# Antibody Fv variants against a Clostridium phage head-tail adaptor

The target was a putative SPP1-family phage head-tail adaptor from Clostridium, possibly one domain of it.

Target sequence: MKIIDSGEFKHPIQIERLSSGVDEDNIPIEGWNDIIPNKIFRAKIKNMNGYEIIVAQGDTSINKKRFYIRYKKDLNLTTKDRIVYNKQFYNITYVSDIEEAHMYYEIVVELVN

Starting Fv, with its heavy and light chains each numbered sequentially: VH: QVQLQESGPGLVKPSETLSLTCTVSGFSISEYHLHWVRQAPGKGLEWLGVIFGEVGDSYNTPFTSRLTISVDTSKNQFSLKLSSVTAADTAVYYCARRRGRAPDHWGQGTLVTVSS VL: EIVLTQSPDFQSVTPKEKVTITCRASQSVGNGLHWYQQKPDQSPKLLIKHASVLVSGIPSRFSGSGSGTDFTLTINSLEAEDAATYYCQQSYNRRNTFGQGTKLEIK

Modelled complex:
């Protein structure tokens, strides 16, 4: 597995989860919340390669991105989570702990229009 | 005591950039989500966007290409810049602090008129 | 985008009467719906958060109910000072939306 240079994690993102919790007054809330309160993650972005673009053929492939973030224990990312990046929302379509090495998450997303 | 106050030019020419600052007291802007909302004369409230920290900004969809919200933690201020304005951007602009998930403390609002 | 539709747009009411304002969301917002009062030339004031929780300092004649897509703001005994425009707002999504507003006037 390649080690990603720390300087490549330069793009700030937020990660949200649809969940129930409480507000600062202990009142139950429902809605999209930061998966870690007020946390900004730093991400590397990788464009789709030429093969991925050709296979996808449709316009939706143009709106896809690949994010890499450093592994964090108990984050439990799933495709039900979403990313906020560059003032836009992205649905997560795929997420994995790369090679289960506990070093990086690979997160494939699609732009929400 | 929690207070927010909008400031900036009351008149902006078409095609130029509208720039507003919200000065806050009674809390640190680094600890809260901060909103901009506007209201055209005689119309309803329109949510523009929210920011947390220096880079946690999100905008209402029609504004994603024209709107920038930013913070200056050393001055306890956050700002709005709206580029390429037209008469349709004439409105009272409010800044607000989010408590839980609802903006609960609002500035007085400032009228910005876009006129040639 | 989550659209909030209020009803009615306008209502002329007599003091001491019960007033009911509704807000319908185009998709479920759970309890992430809040109510604001705005008097002429004033900024909005939060009345009810999370559908039904009365904000400290707001008179008990105000109440909210509902969840999901259908929400109601009730003023049990209207007072003259309650003449204002009322807005619902959803925070279920990071991109918030407001209803179009309901204007209450005193007869």
């Amino acid at each position: 597995m390649k080690i990603i240079d720390s300087g490549e994690f330069k793009h700030p993102i937020q990660i949200e989860r649809l969940s129930s919790g409480v507000d600062e007054d202990n009142i139950p809330i429902e809605g999209w919340n930061d998966i870690i309160p007020n946390k900004i993650f730093r991400a590397k972005i990788k464009n789709m390669n030429g093969y991925e673009i050709i296979v996808a053929q449709g316009d939706t492939s143009i709106n896809k991105k690949r994010f890499y973030i450093r592994y964090k224990k108990d984050l439990n990312l799933t495709t039900k989570d979403r990313i906020v990046y560059n003032k836009q929302f992205y649905n997560i379509t795929y997420v994995s702990d790369i090679e289960e090495a506990h070093m990086y998450y690979e997160i494939v997303v699609e732009l929400v229009n | 005591q929690v207070q927010l106050q909008e400031s900036g030019p009351g008149l902006v020419k078409p095609s130029e950039t509208l720039s507003l600052t919200c000065t806050v007291s009674g809390f640190s802007i680094s600890e809260y989500h901060l909103h901009w909302v506007r209201q055209a004369p005689g119309k309803g409230l329109e949510w523009l966007g929210v920011i947390f920290g220096e880079v946690g900004d999100s905008y209402n969809t029609p504004f994603t290409s024209r709107l920038t919200i930013s913070v200056d933690t050393s001055k306890n201020q956050f700002s709005l810049k709206l580029s390429s304005v037209t008469a349709a951007d004439t409105a009272v602009y409010y800044c607000a602090r989010r408590r839980g998930r609802a903006p609960d403390h609002w500035g007085q609002g400032t009228l910005v008129t876009v006129s040639s | 985008e989550i659209v909030l539709t209020q009803s009615p747009d306008f209502q002329s009411v007599t003091p001491k009467e019960k007033v009911t304002i509704t807000c319908r969301a185009s998709q479920s917002v759970g309890n992430g719906l809040h109510w604001y009062q705005q008097k002429p030339d004033q900024s909005p004031k939060l009345l009810i958060k999370h559908a039904s929780v009365l904000v400290s300092g707001i008179p008990s004649r105000f109440s909210g109910s509902g969840s999901g897509t259908d929400f109601t703001l009730t003023i049990n005994s209207l007072e003259a000072e309650d003449a204002a425009t009322y807005y619902c707002q959803q925070s279920y999504n990071r991109r918030n939306t407001f209803g179009q507003g309901t204007k209450l006037e005193i007869k």

All structures here were computed, and every effect on binding is a prediction rather than a measurement.

1. Heavy S58A changed a CDR-H2 serine that only grazed target V84. Its predicted effect was to leave binding about as it was, so the starting design remained the reference, the best design so far. The alanine rested against target F89, and light K49 picked up target I27, but these contacts apparently added little.

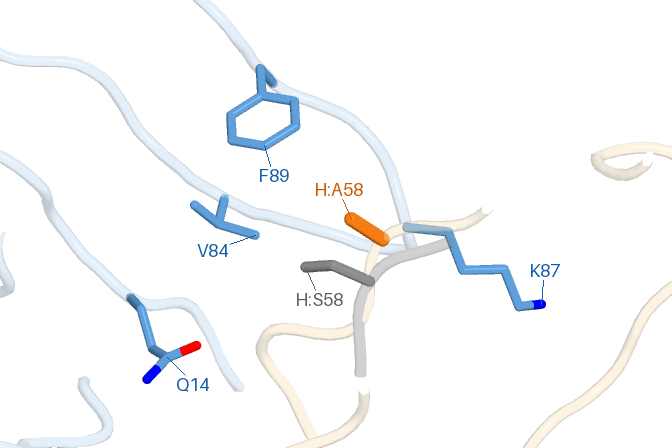
Heavy S58A near target V84 and F89, with the old side chain in gray, the new one in orange and target residues in blue. The close-ups each come from a single predicted structure, whose polar contacts are dashed; the text goes by what most predictions agree on, which may be fewer bonds.

2. Light Y92A removed a CDR-L3 ring that lay across target L18, E30, G31 and W32, at a position whose backbone hydrogen-bonded to that of W32. The modelled association was weaker than in the reference. The alanine could not be placed reliably, but a methyl group probably could not cover the same broad patch.

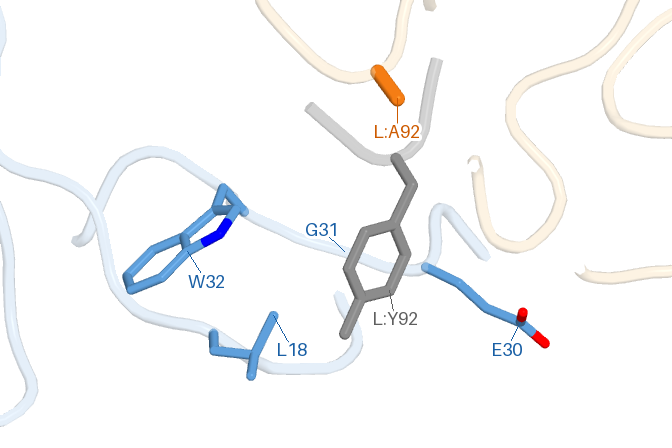
Light Y92A with target L18, E30, G31 and W32.

3. Heavy H33K and light N93S altered a CDR-H1 histidine at the edge of target N38 and a CDR-L3 asparagine hydrogen-bonded to target W32. The computed verdict was reduced binding. The new geometry was uncertain, and the loss could not be assigned to either edit.

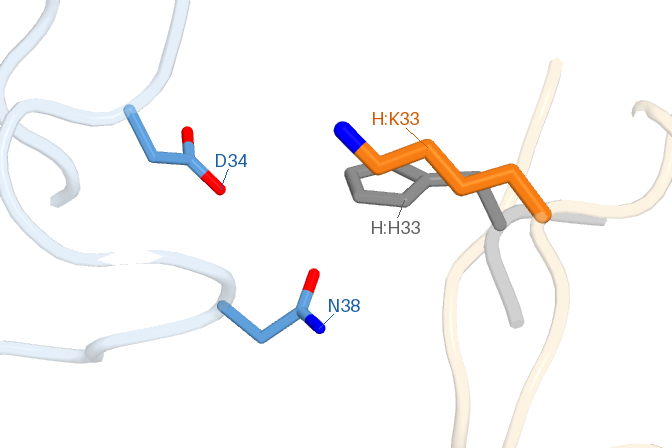
Heavy H33K beside target D34 and N38.

4. Light N93Q lengthened the amide side chain that bonded to target W32. The binder's predicted hold was essentially unchanged, and the edit was not kept. The glutamine hydrogen-bonded to target R82 instead, which suggested an even trade of polar partners.

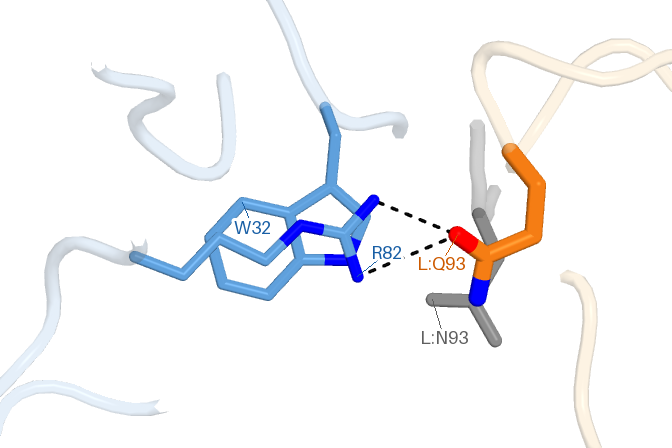
Light N93Q with target W32 and R82.

5. Light R94N and light R95G removed two CDR-L3 arginines that lay against target F89, the first also forming salt bridges with target E16 and D34. Modelled with the target, this variant seemed a far weaker binder. No dependable arrangement emerged. Lost charge pairing, lost packing and a loop loosened by glycine could each have contributed.

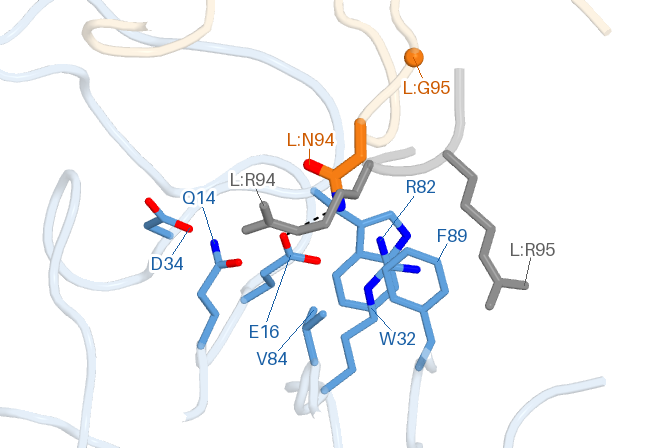
Light R94N and R95G near target E16, D34 and F89.

6. Heavy R99A truncated a CDR-H3 arginine that formed salt bridges with target E24 and D25. The Fv was now expected to bind less readily. The alanine's contacts were unresolved, but the likely cost was leaving this acidic loop without one of its positive partners.

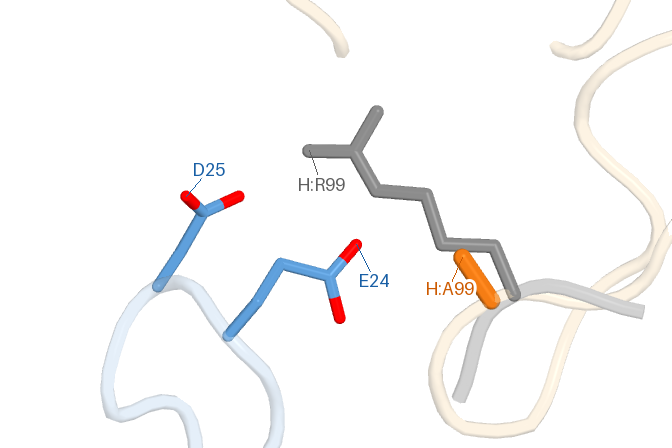
Heavy R99A beside target E24 and D25.

7. Light N93F put an aromatic ring in place of the amide bonded to target W32. What this did, in the prediction, was reduce binding. The ring's position was unclear. Since glutamine had been tolerated, the site may have needed a hydrogen-bonding group or lacked room for a ring.

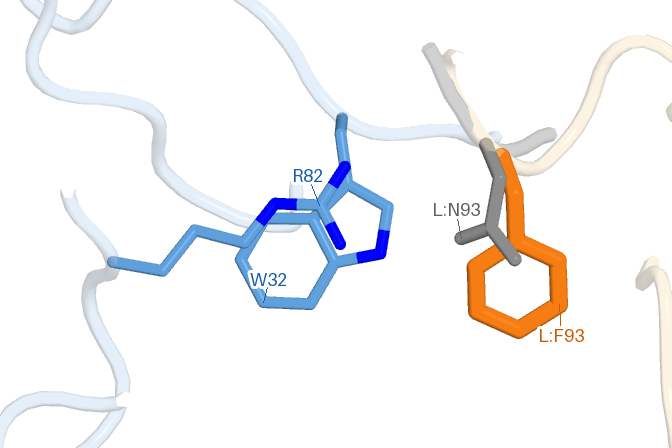
Light N93F with target W32 and R82.

8. Heavy G56H added a side chain to a CDR-H2 glycine that just reached target Q14. Computed binding was about as strong as in the reference. The histidine hydrogen-bonded to target Q14 and also met N38 and I40, while heavy Y59 gained a hydrogen bond to target K87. These contacts did not explain the lack of improvement.

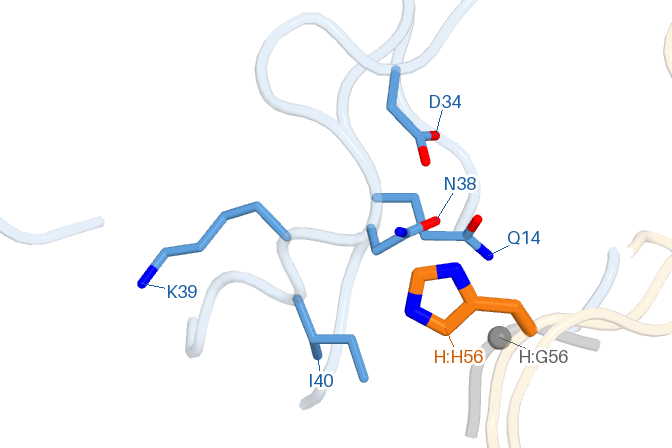
Heavy G56H among target Q14, N38 and I40.

9. Heavy G56N placed an amide at the same glycine beside target Q14. The predicted verdict was much the same binding, so the starting design was still the reference. The asparagine hydrogen-bonded to target Q14 and touched I40, perhaps only repaying the cost of stripping water from the polar groups.

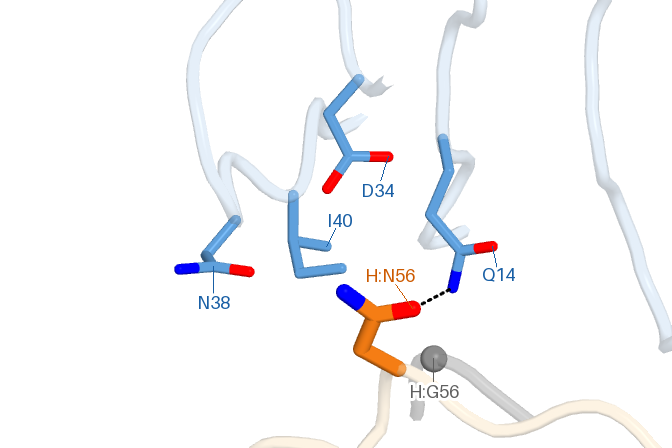
Heavy G56N near target Q14 and I40.

10. Heavy R101K exchanged a CDR-H3 arginine that leaned on target I29 and hydrogen-bonded to target N33 and the W32 backbone. The modelled hold was much stronger, and this variant became the reference. Lysine kept all those contacts. Elsewhere, heavy F52 reached target I40, light R94 traded its salt bridge with target D34 for a hydrogen bond to Q14, and light H50 and N93 lost their bonds to target D23 and W32, respectively. The smaller charged tip may have let the interface settle better, though the contacts alone did not explain so large a gain.

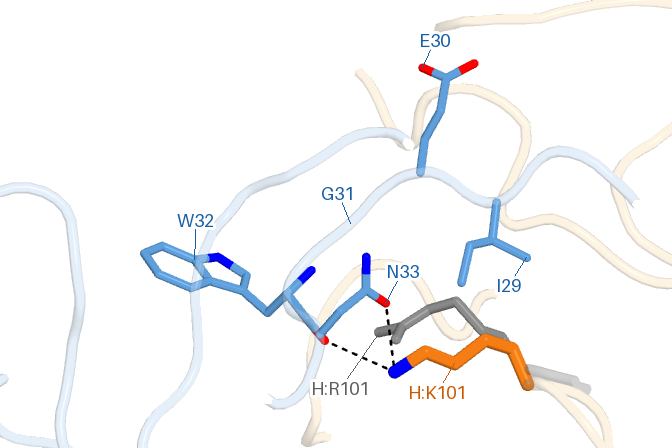
Heavy R101K with target I29, W32 and N33.

11. Heavy H33L and light N93D replaced a histidine skirting target Q14, D34 and N38 and an asparagine now bonded to target R82. In the modelled complex, the variant appeared a far weaker binder. Neither residue could be located with confidence. Leucine may have suited its polar surroundings poorly, or the added negative charge may have been unwelcome on this largely acidic face.

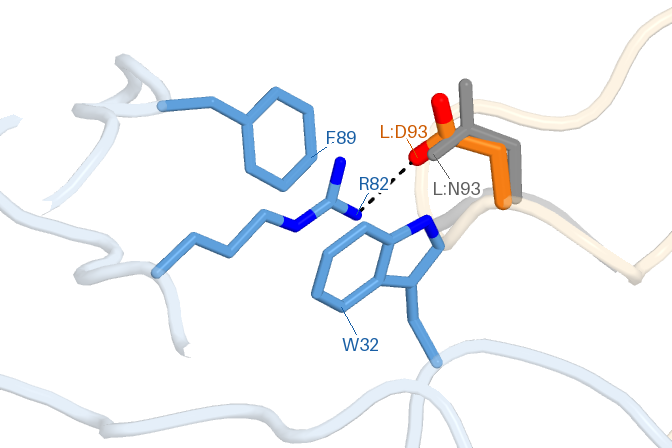
Light N93D near target W32, R82 and F89.

12. Light H50W enlarged a CDR-L2 residue seated on target I27 and I29. The Fv was predicted to bind much less readily. Tryptophan kept both contacts and hydrogen-bonded to target D23, but heavy K101 lost target I29, heavy F52 lost target I40, and light R94 returned from target Q14 to D34. The bulkier ring probably disturbed the arrangement that had come with heavy R101K.

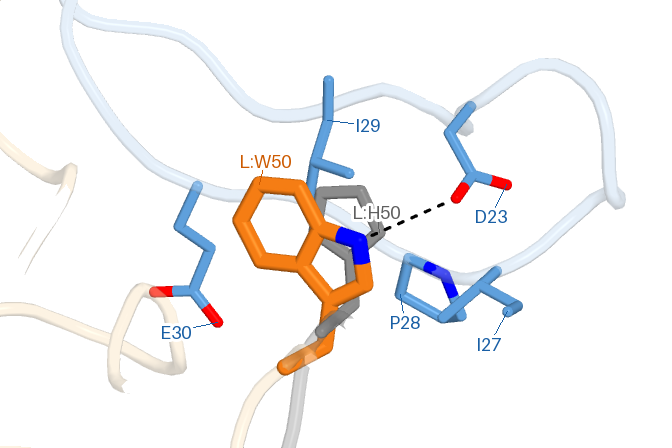
Light H50W with target D23, I27 and I29.

13. Heavy D57K reversed the charge of a CDR-H2 aspartate in slight contact with target K87. Its computed effect was to cut binding sharply. The lysine only brushed target Q14 and K87, heavy F52 left target I40, and light R94 gave up target Q14 and V84 for D34. Repulsion from target K87 was a plausible cause.

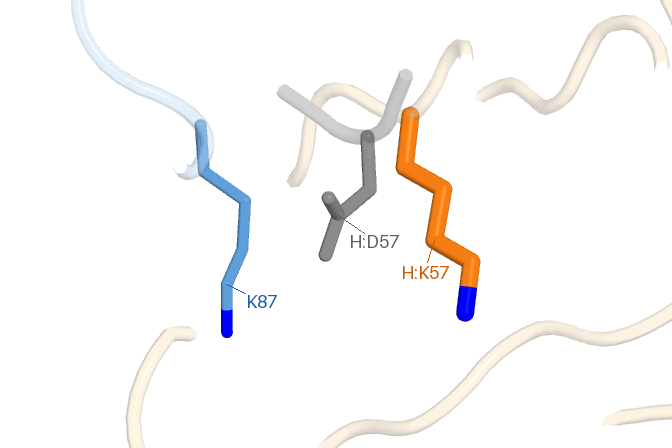
Heavy D57K beside target K87.

14. Heavy D57E and light G30N lengthened the aspartate near target K87 and replaced a CDR-L1 glycine bordering target E30. The predicted association was far weaker than in the reference. The structure was too uncertain to show why. Charge was conserved, so the longer acid or the loss of glycine's compactness may have spoiled the fit.

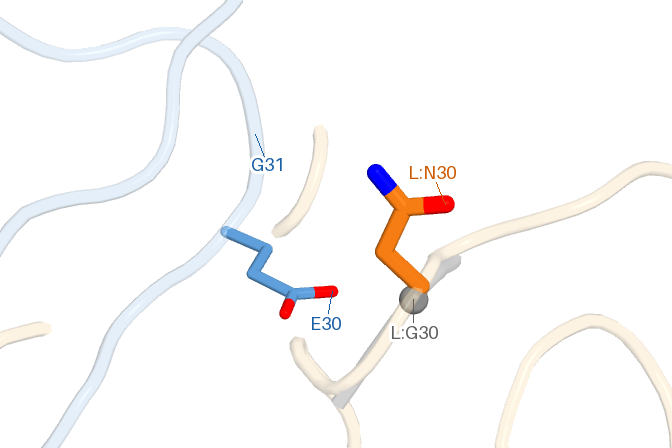
Light G30N beside target E30 and G31.

15. Heavy G53L and light R94K changed a CDR-H2 glycine close to target I40 and the arginine that engaged target Q14, E16, V84 and F89. The modelled verdict was greatly reduced binding. Leucine found no lasting partner, and heavy F52 lost target I40. Lysine retained target Q14 and F89 but lost V84 and the E16 salt bridge. Either edit could have been responsible, and new light-chain bonds to target D23 and E30 did not compensate.

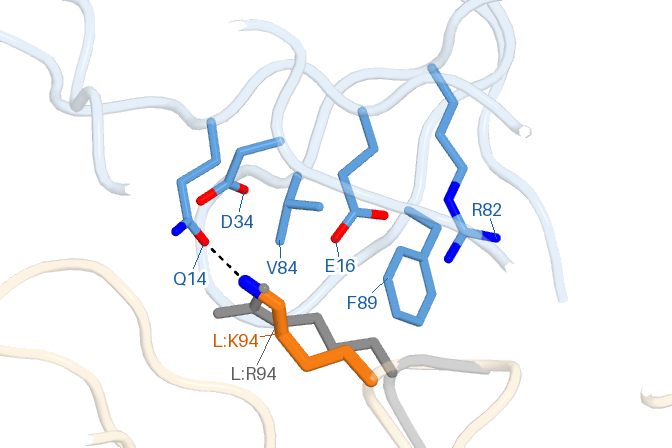
Light R94K with target Q14, E16, V84 and F89.

16. Light R94Y changed only that arginine, the partner of target Q14, E16, V84 and F89. The binder's expected hold was far weaker. Although the tyrosine had no trustworthy placement, the result suggested that a neutral ring could not replace a long, charged side chain reaching target E16.

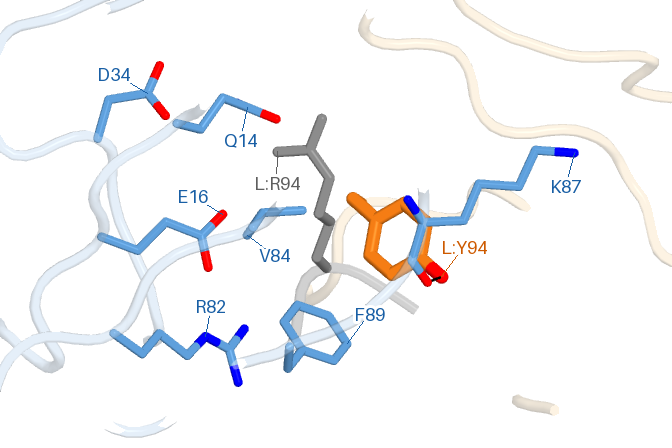
Light R94Y among target Q14, E16, V84 and F89.

17. Heavy H33K and heavy G56S replaced the histidine loosely adjoining target Q14, D34 and N38 and the glycine next to target Q14. Modelled in complex, the variant seemed a stronger binder, and it became the reference. Lysine formed a salt bridge with target D34 and a hydrogen bond to N38, serine bonded to target Q14, and heavy E31 gained a backbone hydrogen bond to target N38. Lysine may have helped by pairing with the acid that light R94 had released. Neither edit was tested alone, however, and heavy H33K had fared worse alongside light N93S on the starting design.

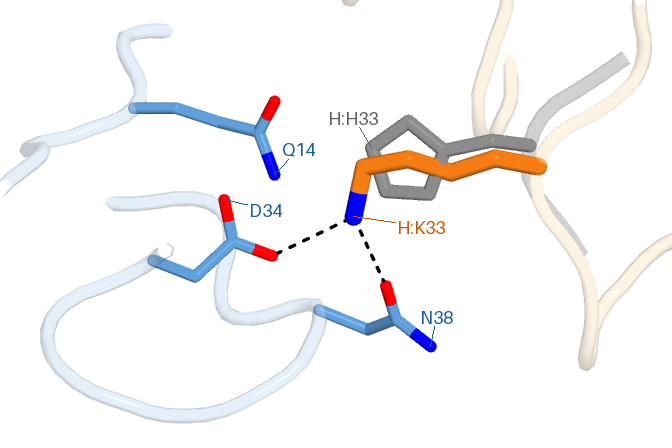
Heavy H33K with target Q14, D34 and N38.

18. Heavy R99K and light N31Q altered the arginine that lay on target E24 and paired with D25, and a CDR-L1 asparagine that touched target I29 and bonded to the P28 and E30 backbone. The Fv was now computed to bind far less readily, so the reference stood. Lysine kept only the salt bridge to target D25, and glutamine only a backbone hydrogen bond with target E30. Heavy E31, heavy F52 and light K49 also lost contacts. Similar chemistry with a different reach apparently fitted poorly at one or both sites.

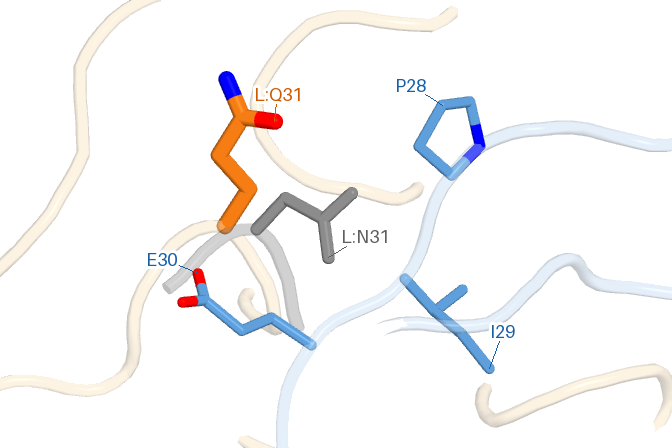
Light N31Q beside target P28, I29 and E30.

The best design was variant 17, carrying heavy H33K, G56S and R101K with an unchanged light chain. Its predicted binding was far better than that of the starting design, and its interface was modelled with moderate confidence.

Final sequence: VH: QVQLQESGPGLVKPSETLSLTCTVSGFSISEYKLHWVRQAPGKGLEWLGVIFGEVSDSYNTPFTSRLTISVDTSKNQFSLKLSSVTAADTAVYYCARRRGKAPDHWGQGTLVTVSS VL: EIVLTQSPDFQSVTPKEKVTITCRASQSVGNGLHWYQQKPDQSPKLLIKHASVLVSGIPSRFSGSGSGTDFTLTINSLEAEDAATYYCQQSYNRRNTFGQGTKLEIK

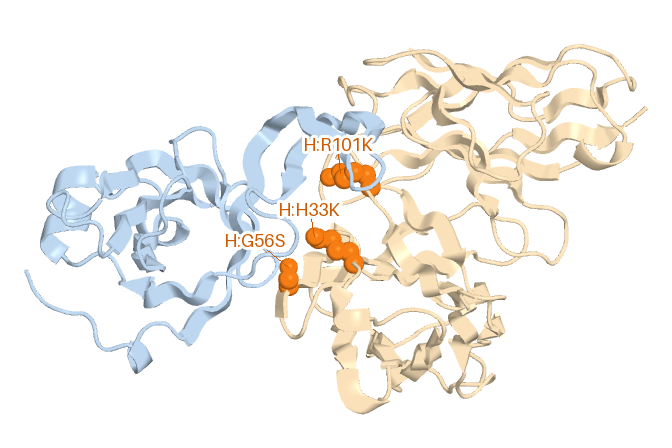
The whole final complex, with the target in pale blue, the binder in pale orange and side chains that differ from the start as orange spheres.

Overall, the predictions favored positive side chains of the right length opposite the target's acids: arginine at light 94 for target E16, and arginine at heavy 99 for target E24 and D25. They also favored tyrosine at light 92 over target L18, E30 and G31. The clearest gain came from lysine at heavy 101, against target I29, W32 and N33. Lysine at heavy 33 and serine at heavy 56 were favored as a pair, facing target D34, N38 and Q14.

Around these positions, the favored design kept asparagine at light 31 against the target backbone, histidine at light 50 on target I27 and I29, an amide at light 93, and aspartate at heavy 57. The predictions argued against trimming light Y92 or heavy R99, replacing light R94, putting bulky rings at light 50 or 93, and setting a positive charge at heavy 57 beside target K87. Extra contacts alone were no assurance of better predicted binding.